# Mutating a minibinder against a bS18 acetyltransferase

Target, the [ribosomal protein bS18]-alanine N-acetyltransferase from unclassified candidate division Zixibacteria: MEVVIERMTESDLDGVVEIEKAVFADPWPKRAFKYDLSSDYSLPLAAKVENSVVGYASVYFVMDEMQIGNIAVAPGFQHRGIGAKMIRYIIDEAKRLKIARIYLEVRQSNENAQKLYLKFGFVISGRRRLYYSNPTEDALIMVKEIS

Starting design, a 94-residue minibinder: MSEEELKKLPKEVHLAALLFYREQKAQGNDLEFDSVLSAVEELMKLSEEEFEKDPSAAVRIMRKIIEKYGLTKEEFVERFKKALKKIVEIYQED

This is the structural model for those sequences.
């Protein structure tokens, strides 16, 4: 199974929205993703298998900071290393853009995502109490320093 | 500061506003323009220590913008308000 990670395009948006609806209780609308396509401060990514969107990442950056806003893989394609491939791509782009730090928030209960981020050199740097809704849950803040 | 660097200010404020807006959604907060604007105004009333130590992505970027451009919090909120209007228009469905 060949997975391609690339900058999201307009033709990817319907596939991205379908993943968003399948993975999140309170999905972002298509307009939010479309806006990211032309933004100077975003790096919207699509993961594809045979031109079908199987994952996406919403990534933002300014000055020397990068924030992973969302990262998701379609339910039928999870646990196949697609998330890891997107994280690798993001880290490589951060180095090219001379980013000093990459940040993200993750649900305290999402142990699998936390383990993945730890593998890529992210560390827990803080906690936001009751940050998430549906259900209500703390977020862990994780950061990776880029050398 | 050069004119070229000053041209980045609106884009940087827009990102701060976008990150704040996305954080409000994650928290299940009201995303109407007035509600989000009121939330950032309350944020700006925090003590200097509380503001400096806030770990959120939006606040980290806000601090960096305020420092980089020498803005008052009031000047930042005026620029945030303009950015927020655009964000709400884009992100609202219908």
């Amino acid at each position: 199974m060949e997975v391609v990670i690339e900058r999201m395009t307009e033709s990817d948006l319907d596939g991205v929205v379908e993943i968003e609806k399948a993975v999140f209780a309170d999905p972002w609308p298509k307009r939010a993703f479309k806006y990211d396509l032309s933004s100077d401060y975003s790096l919207p990514l699509a993961a594809k298998v045979e031109n079908s969107v199987v994952g996406y990442a919403s990534v933002y950056f300014v000055m020397d900071e990068m924030q992973i806003g969302n990262i998701a893989v379609a339910p039928g394609f999870q646990h196949r290393g697609i998330g890891a491939k997107m994280i690798r791509y993001i880290i490589d782009e951060a180095k090219r853009l001379k980013i000093a730090r990459i940040y993200l928030e993750v649900r305290q209960s999402n142990e699998n995502a936390q383990k993945l981020y730890l593998k890529f050199g992210f560390v827990i740097s803080g906690r936001r109490r009751l940050y998430y809704s549906n259900p209500t849950e703390d977020a862990l803040i994780m950061v990776k320093e880029i050398s | 500061m050069s004119e070229e660097e000053l041209k980045k200010l609106p884009k940087e404020v827009h990102l701060a506003a976008l990150l704040f807006y996305r954080e409000q959604k994650a928290q299940g907060n009201d995303l109407e323009f007035d509600s989000v604007l009121s939330a950032v105004e309350e944020l700006m009333k925090l003590s200097e220590e509380e503001f400096e130590k806030d770990p959120s992505a939006a606040v980290r970027i806000m601090r960096k913008i305020i420092e980089k451009y020498g803005l008052t919090k009031e000047e930042f909120v005026e620029r945030f308000k303009k950015a927020l209007k655009k964000i709400v228009e884009i992100y609202q469905e219908d």

The target site mixed aromatic residues (Trp28, Tyr35, Tyr41, Tyr60, Tyr131) with charged ones (Asp36, Asp40, Asp64, Glu65, Arg128). The binder's helix 1 ran across much of it, helix 4 lay against the stretch around target Val62 and Glu65, and helix 5 met the target helix bearing Arg31 and Tyr35.

All structures and binding outcomes here were computed, not measured. At each step, a script applied a pair of mutations to the running best.

Step 1. Gln27 to Met, in helix 1, and Asp54 to Glu, in a loop, were together predicted to stabilize the complex and were carried forward. Like the glutamine, Met27 rested against target Tyr131 and shared a backbone hydrogen bond with it. Position 54 had no steady target contact before or after, and binder Pro55 lost touch with target Ile141. The contacts did not explain the gain.

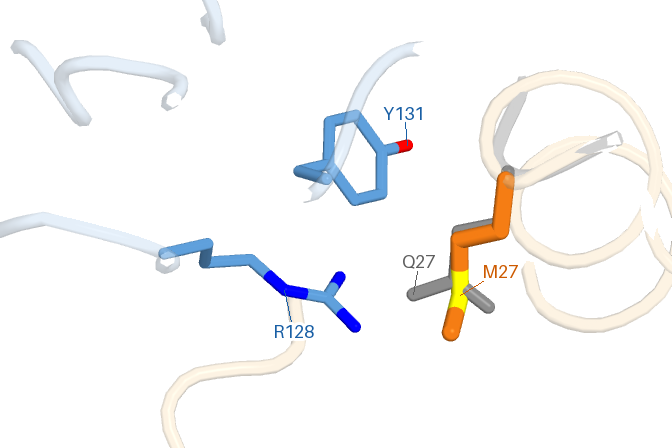
Gln27 to Met, with the old side chain in gray, the new one in orange, and target Arg128 and Tyr131 in blue. Dashes in these pictures mark polar contacts in a single prediction; the discussion ignores those that don't recur across predictions.

Step 2. Arg22 to Glu with Ile61 to Phe was predicted to destabilize the complex, so the pair was dropped. In helix 1, Arg22 had lain against target Trp28 and Tyr60 and hydrogen-bonded to the tyrosine, whereas glutamate engaged only the tryptophan. In helix 4, Phe61 spread beyond target Val62 and Glu65 to Tyr60, Phe61 and Gln67, but binder Leu15 lost target Val62. Either mutation could have been responsible.

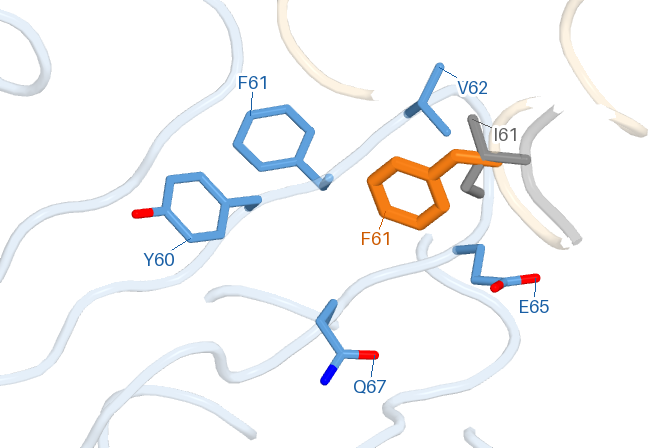
Ile61 to Phe beside target Tyr60, Phe61, Val62, Glu65 and Gln67.

Step 3. Tyr91 to Asn and Glu93 to Asp left predicted stability about the same and were not kept. In helix 5, Asn91 still touched target Trp28 but gave up the tyrosine's contacts with target Arg31, Ala32 and Tyr35. Loop position 93 only grazed target Arg31 either way. The ring at 91 seemed dispensable in this design.

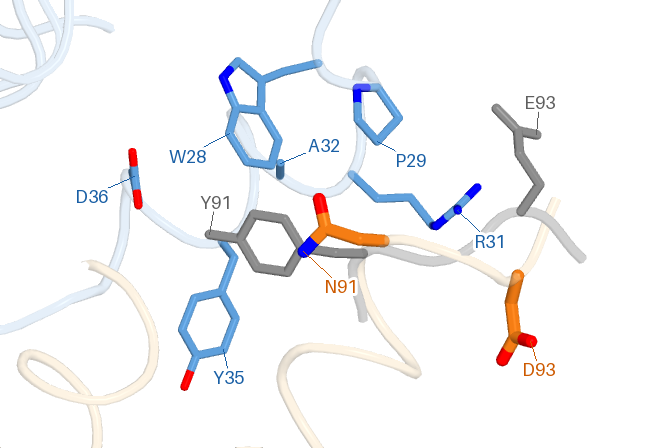
Tyr91 to Asn and Glu93 to Asp near target Trp28, Arg31, Ala32 and Tyr35.

Step 4. Leu19 to Phe, in helix 1, came with Ala57 to Ile, in helix 4. The pair was predicted to destabilize the complex and was discarded. Both positions had only skimmed the target. Phe19 now met target Tyr60, Gln67 and Gly69, and Ile57 met target Tyr103, Leu104 and Glu105. However, binder His14, Leu15 and Leu18 lost contacts, suggesting that the added bulk shifted helix 1.

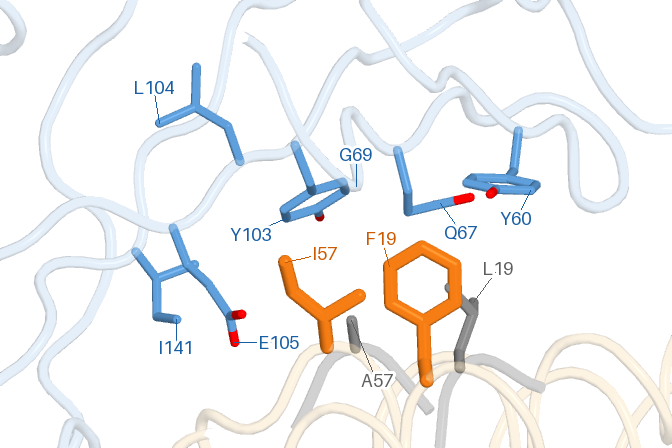
Ala57 to Ile and Leu19 to Phe with target Tyr60, Gln67, Tyr103 and Glu105.

Step 5. With Arg22 to Ile and Glu23 to Asn, both in helix 1, the complex was predicted to be destabilized, and the running best stood. The shorter Ile22 reached target Trp28 but no longer Tyr60. Position 23 traded its salt bridge to target Arg128 for a hydrogen bond, giving up the attraction between opposite charges. Both losses may have mattered.

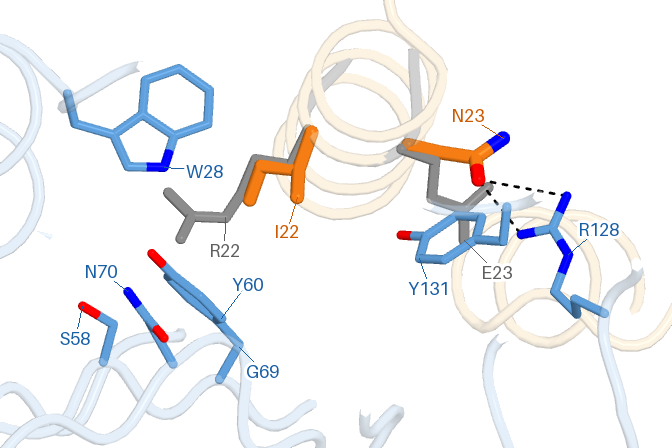
Arg22 to Ile and Glu23 to Asn among target Trp28, Tyr60, Arg128 and Tyr131.

Step 6. Leu18 to Gln and Ala26 to Pro, also in helix 1, were predicted to stabilize the complex and joined the running best. Leu18 had touched target Tyr41 and Tyr60. Glutamine lay against target Tyr35 and Tyr60 and hydrogen-bonded to Asp36, which a leucine side chain cannot do. Pro26 kept alanine's hydrogen bonds to target Ser133 and extended its contact from target Tyr131 to Tyr132. The new polar bond, the proline's fit, or both could have helped.

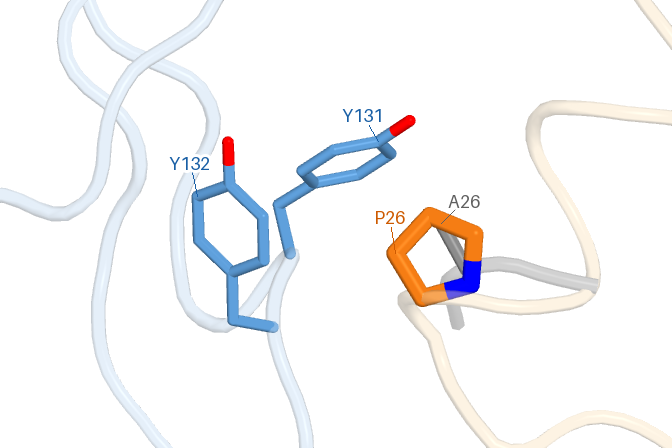
Ala26 to Pro beside target Tyr131 and Tyr132.

Step 7. Leu15 to Trp plus Tyr91 to Ala was predicted to destabilize the complex greatly and was rejected. Leu15, in helix 1, had sat among target Tyr41, Tyr60 and Val62. Tryptophan also reached target Ser39 and Ser42, while Ala91 lost target Trp28 and Ala32. Binder Gln18 came away from target Tyr60, so the large ring may have displaced its neighbors.

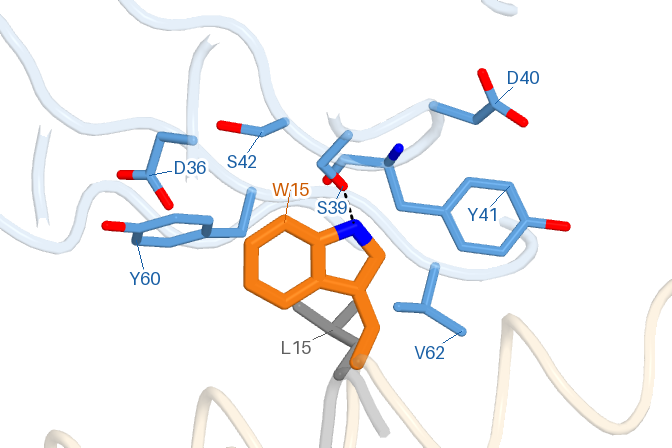
Leu15 to Trp among target Ser39, Tyr41, Ser42, Tyr60 and Val62.

Step 8. His14 to Thr and Pro55 to Arg made no appreciable difference to predicted stability, and neither was retained. In helix 1, Thr14 lost histidine's hydrogen bond to target Tyr35, though binder Ile87 now touched that ring and perhaps compensated. In the loop before helix 4, Arg55 kept proline's contact with target Ile141 but not with Arg128.

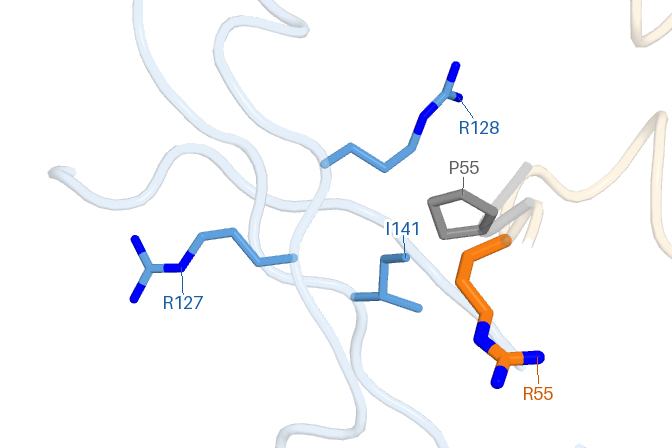
Pro55 to Arg near target Arg127, Arg128 and Ile141.

Step 9. For Leu19 to Ile and Arg22 to Asn, the prediction was a strongly destabilized complex, and both were set aside. Ile19 stayed on target Tyr60 and added Gln67. Asn22 kept target Trp28 and bonded through its backbone to target Tyr131, but lost Tyr60, probably for lack of reach. Binder Lys25 also let go of target Asp26.

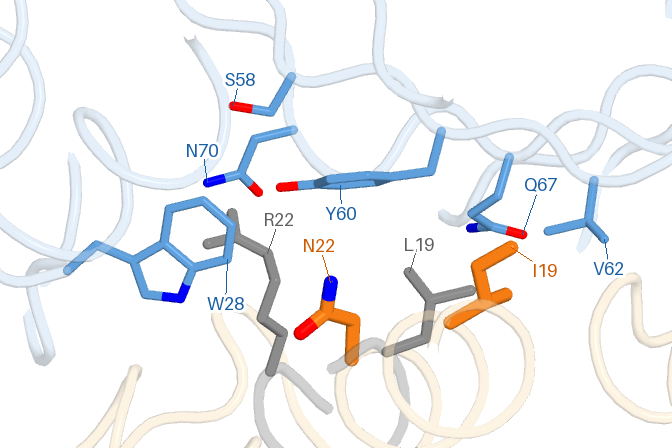
Arg22 to Asn and Leu19 to Ile with target Trp28, Tyr60 and Gln67.

Step 10. Pro55 to Phe and Ile61 to Lys were predicted to destabilize the complex sharply and were dropped. Lys61 stayed against target Val62 and even gained a salt bridge to Glu65, though it may have competed with binder Arg60, which no longer packed against that glutamate. Phe55 lost target Arg128, a loss tolerated in step 8. Farther away, binder Gly28 lost its hydrogen bond to target Ser133.

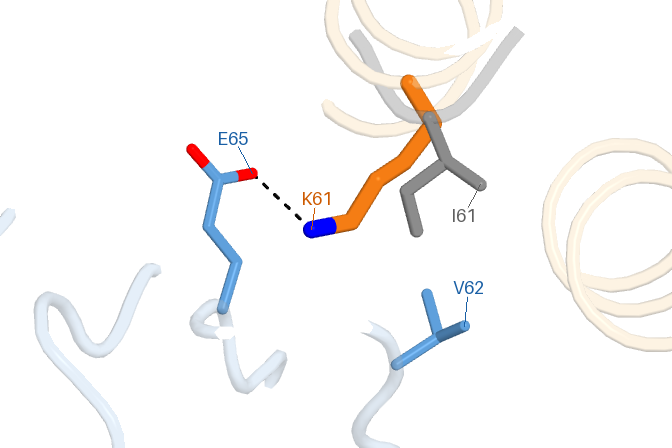
Ile61 to Lys beside target Val62 and Glu65.

Step 11. Ala57 to Leu with Glu93 to Asp brought a large predicted destabilization of the complex, leaving the running best unchanged. Where alanine had touched target Gln67, leucine also pressed on Glu65 and Tyr103, and binder Arg60 ended up near the like-charged target Arg101. Position 93 lost its backbone hydrogen bond to target Arg31. As in step 4, crowding at 57 was plausible but not isolated.

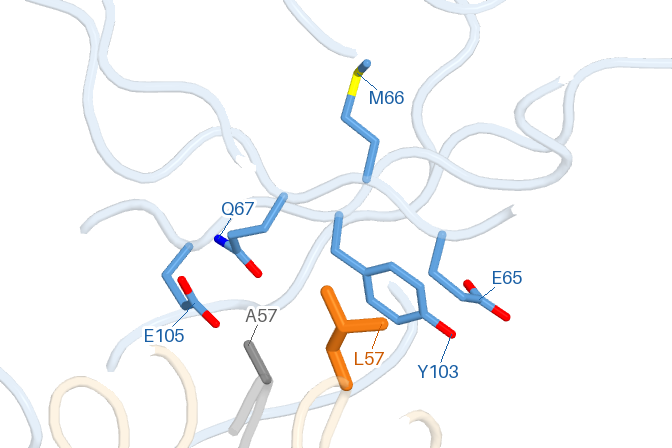
Ala57 to Leu among target Glu65, Gln67 and Tyr103.

Step 12. Arg22 to Val and Lys68 to Tyr were predicted to destabilize the complex severely and were discarded. Position 68, in helix 4, touched target Met63 with either side chain. Val22 kept target Trp28 but lost Tyr60, like the earlier replacements for this arginine, making it the likelier cause.

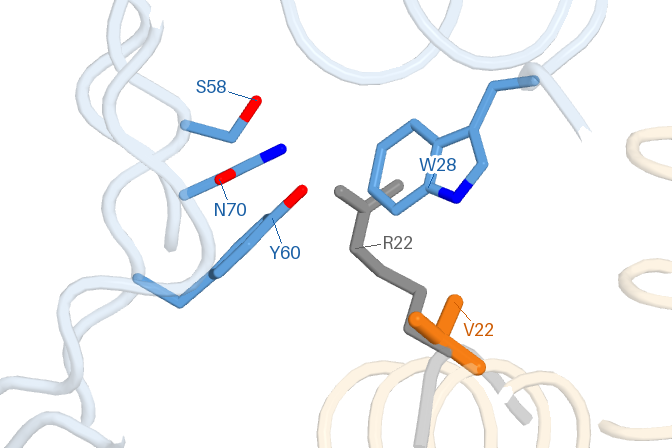
Arg22 to Val near target Trp28, Ser58, Tyr60 and Asn70.

Step 13. Lys64 to Leu, in helix 4, accompanied Ile90 to Val, in helix 5. They were predicted to destabilize the complex and were not kept. Leu64 still lay against target Met63 and Glu65 and removed a positive charge near target Arg101, but forfeited the salt bridge to target Asp64. Val90 kept isoleucine's contacts and added target Ala32. Binder Lys11 also lost its bridge to target Asp40, so poorer charge pairing was a possible cause.

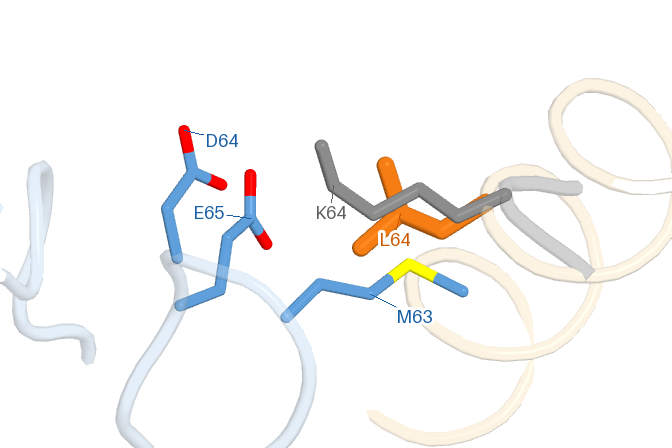
Lys64 to Leu beside target Met63, Asp64 and Glu65.

Step 14. After Glu23 to Tyr and Tyr91 to Phe, the complex was predicted to be destabilized, and the running best held. Tyr23 reached target Trp28, Tyr60 and Gly69 and hydrogen-bonded to Asn70, but the salt bridge to target Arg128 was gone. Binder Gln18 and Arg22 no longer packed against target Tyr60, as though the new ring had displaced them. Phe91 lost target Trp28.

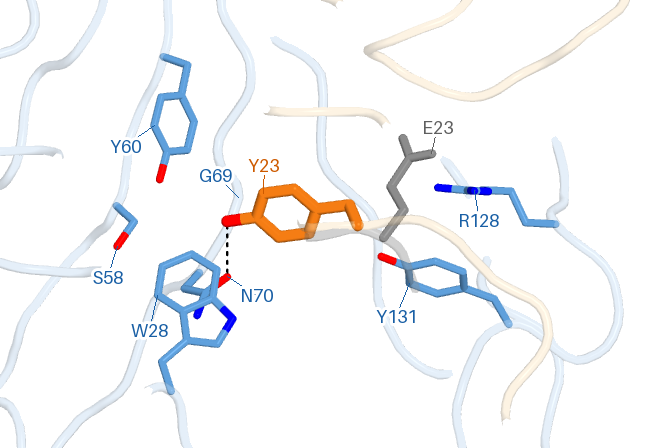
Glu23 to Tyr among target Trp28, Tyr60, Asn70 and Arg128.

Step 15. Gly28 to Asp and Pro55 to Leu, both in loops, were predicted to destabilize the complex greatly and were rejected. Asp28 lost glycine's backbone hydrogen bond to target Ser133 and merely brushed target Asp26. Leu55 kept only target Ile141, as the tolerated Arg55 had. Suspicion therefore leaned toward position 28, which may have needed glycine's flexibility or suffered from placing an acid near another acid.

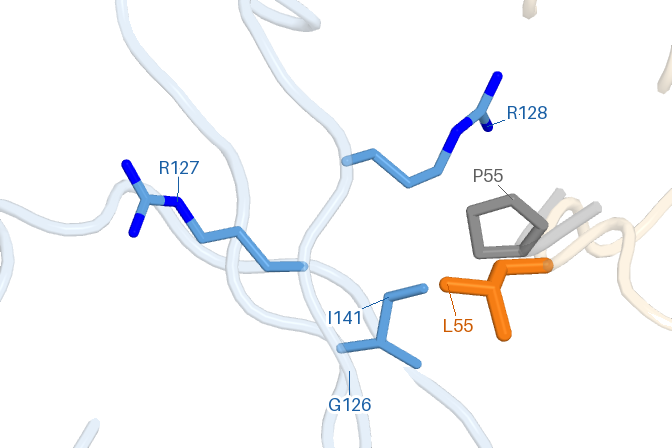
Pro55 to Leu near target Arg127, Arg128 and Ile141.

The overall best was the design from step 6, carrying Leu18 to Gln, Ala26 to Pro, Gln27 to Met and Asp54 to Glu. It was predicted to form a more stable complex than the starting design, with a confidently modelled interface.

Final sequence: MSEEELKKLPKEVHLAAQLFYREQKPMGNDLEFDSVLSAVEELMKLSEEEFEKEPSAAVRIMRKIIEKYGLTKEEFVERFKKALKKIVEIYQED

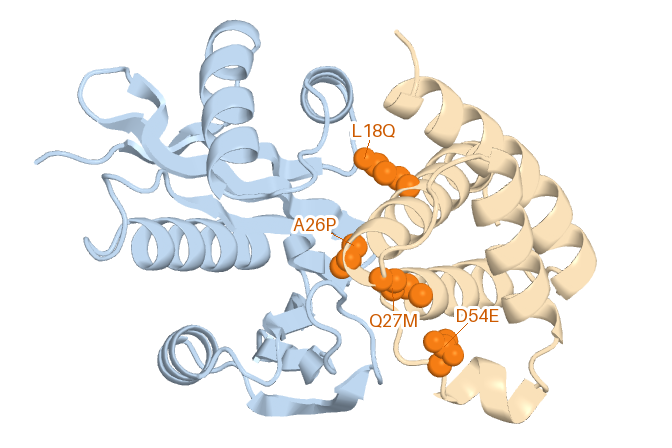
The final complex, with the target in pale blue, the binder in pale orange and side chains that differ from the start as orange spheres.

For this target, the predictions favored an interface carried largely by helix 1. The most consistent preference was for a long hydrogen-bonding side chain at binder position 22, where arginine spanned target Trp28 and Tyr60. Around it, they favored an amide at 18 for target Asp36, an acid at 23 for target Arg128, and Pro26, Met27 and Gly28 along the target loop from Tyr131 to Ser133. On helix 4, they favored a small residue at 57, an aliphatic one at 61 against target Val62, and positive charges at 60 and 64 facing target Glu65 and Asp64.

Because mutations came in pairs, these single-position preferences remained inferences. Binder positions 14, 55, 91 and 93 tolerated some change. The predictions disfavored shortening Arg22, removing salt bridges, putting an acid at 28 or a lysine at 61, and adding bulk at 15, 19, 57 or 61, even when the larger side chain touched more of the target.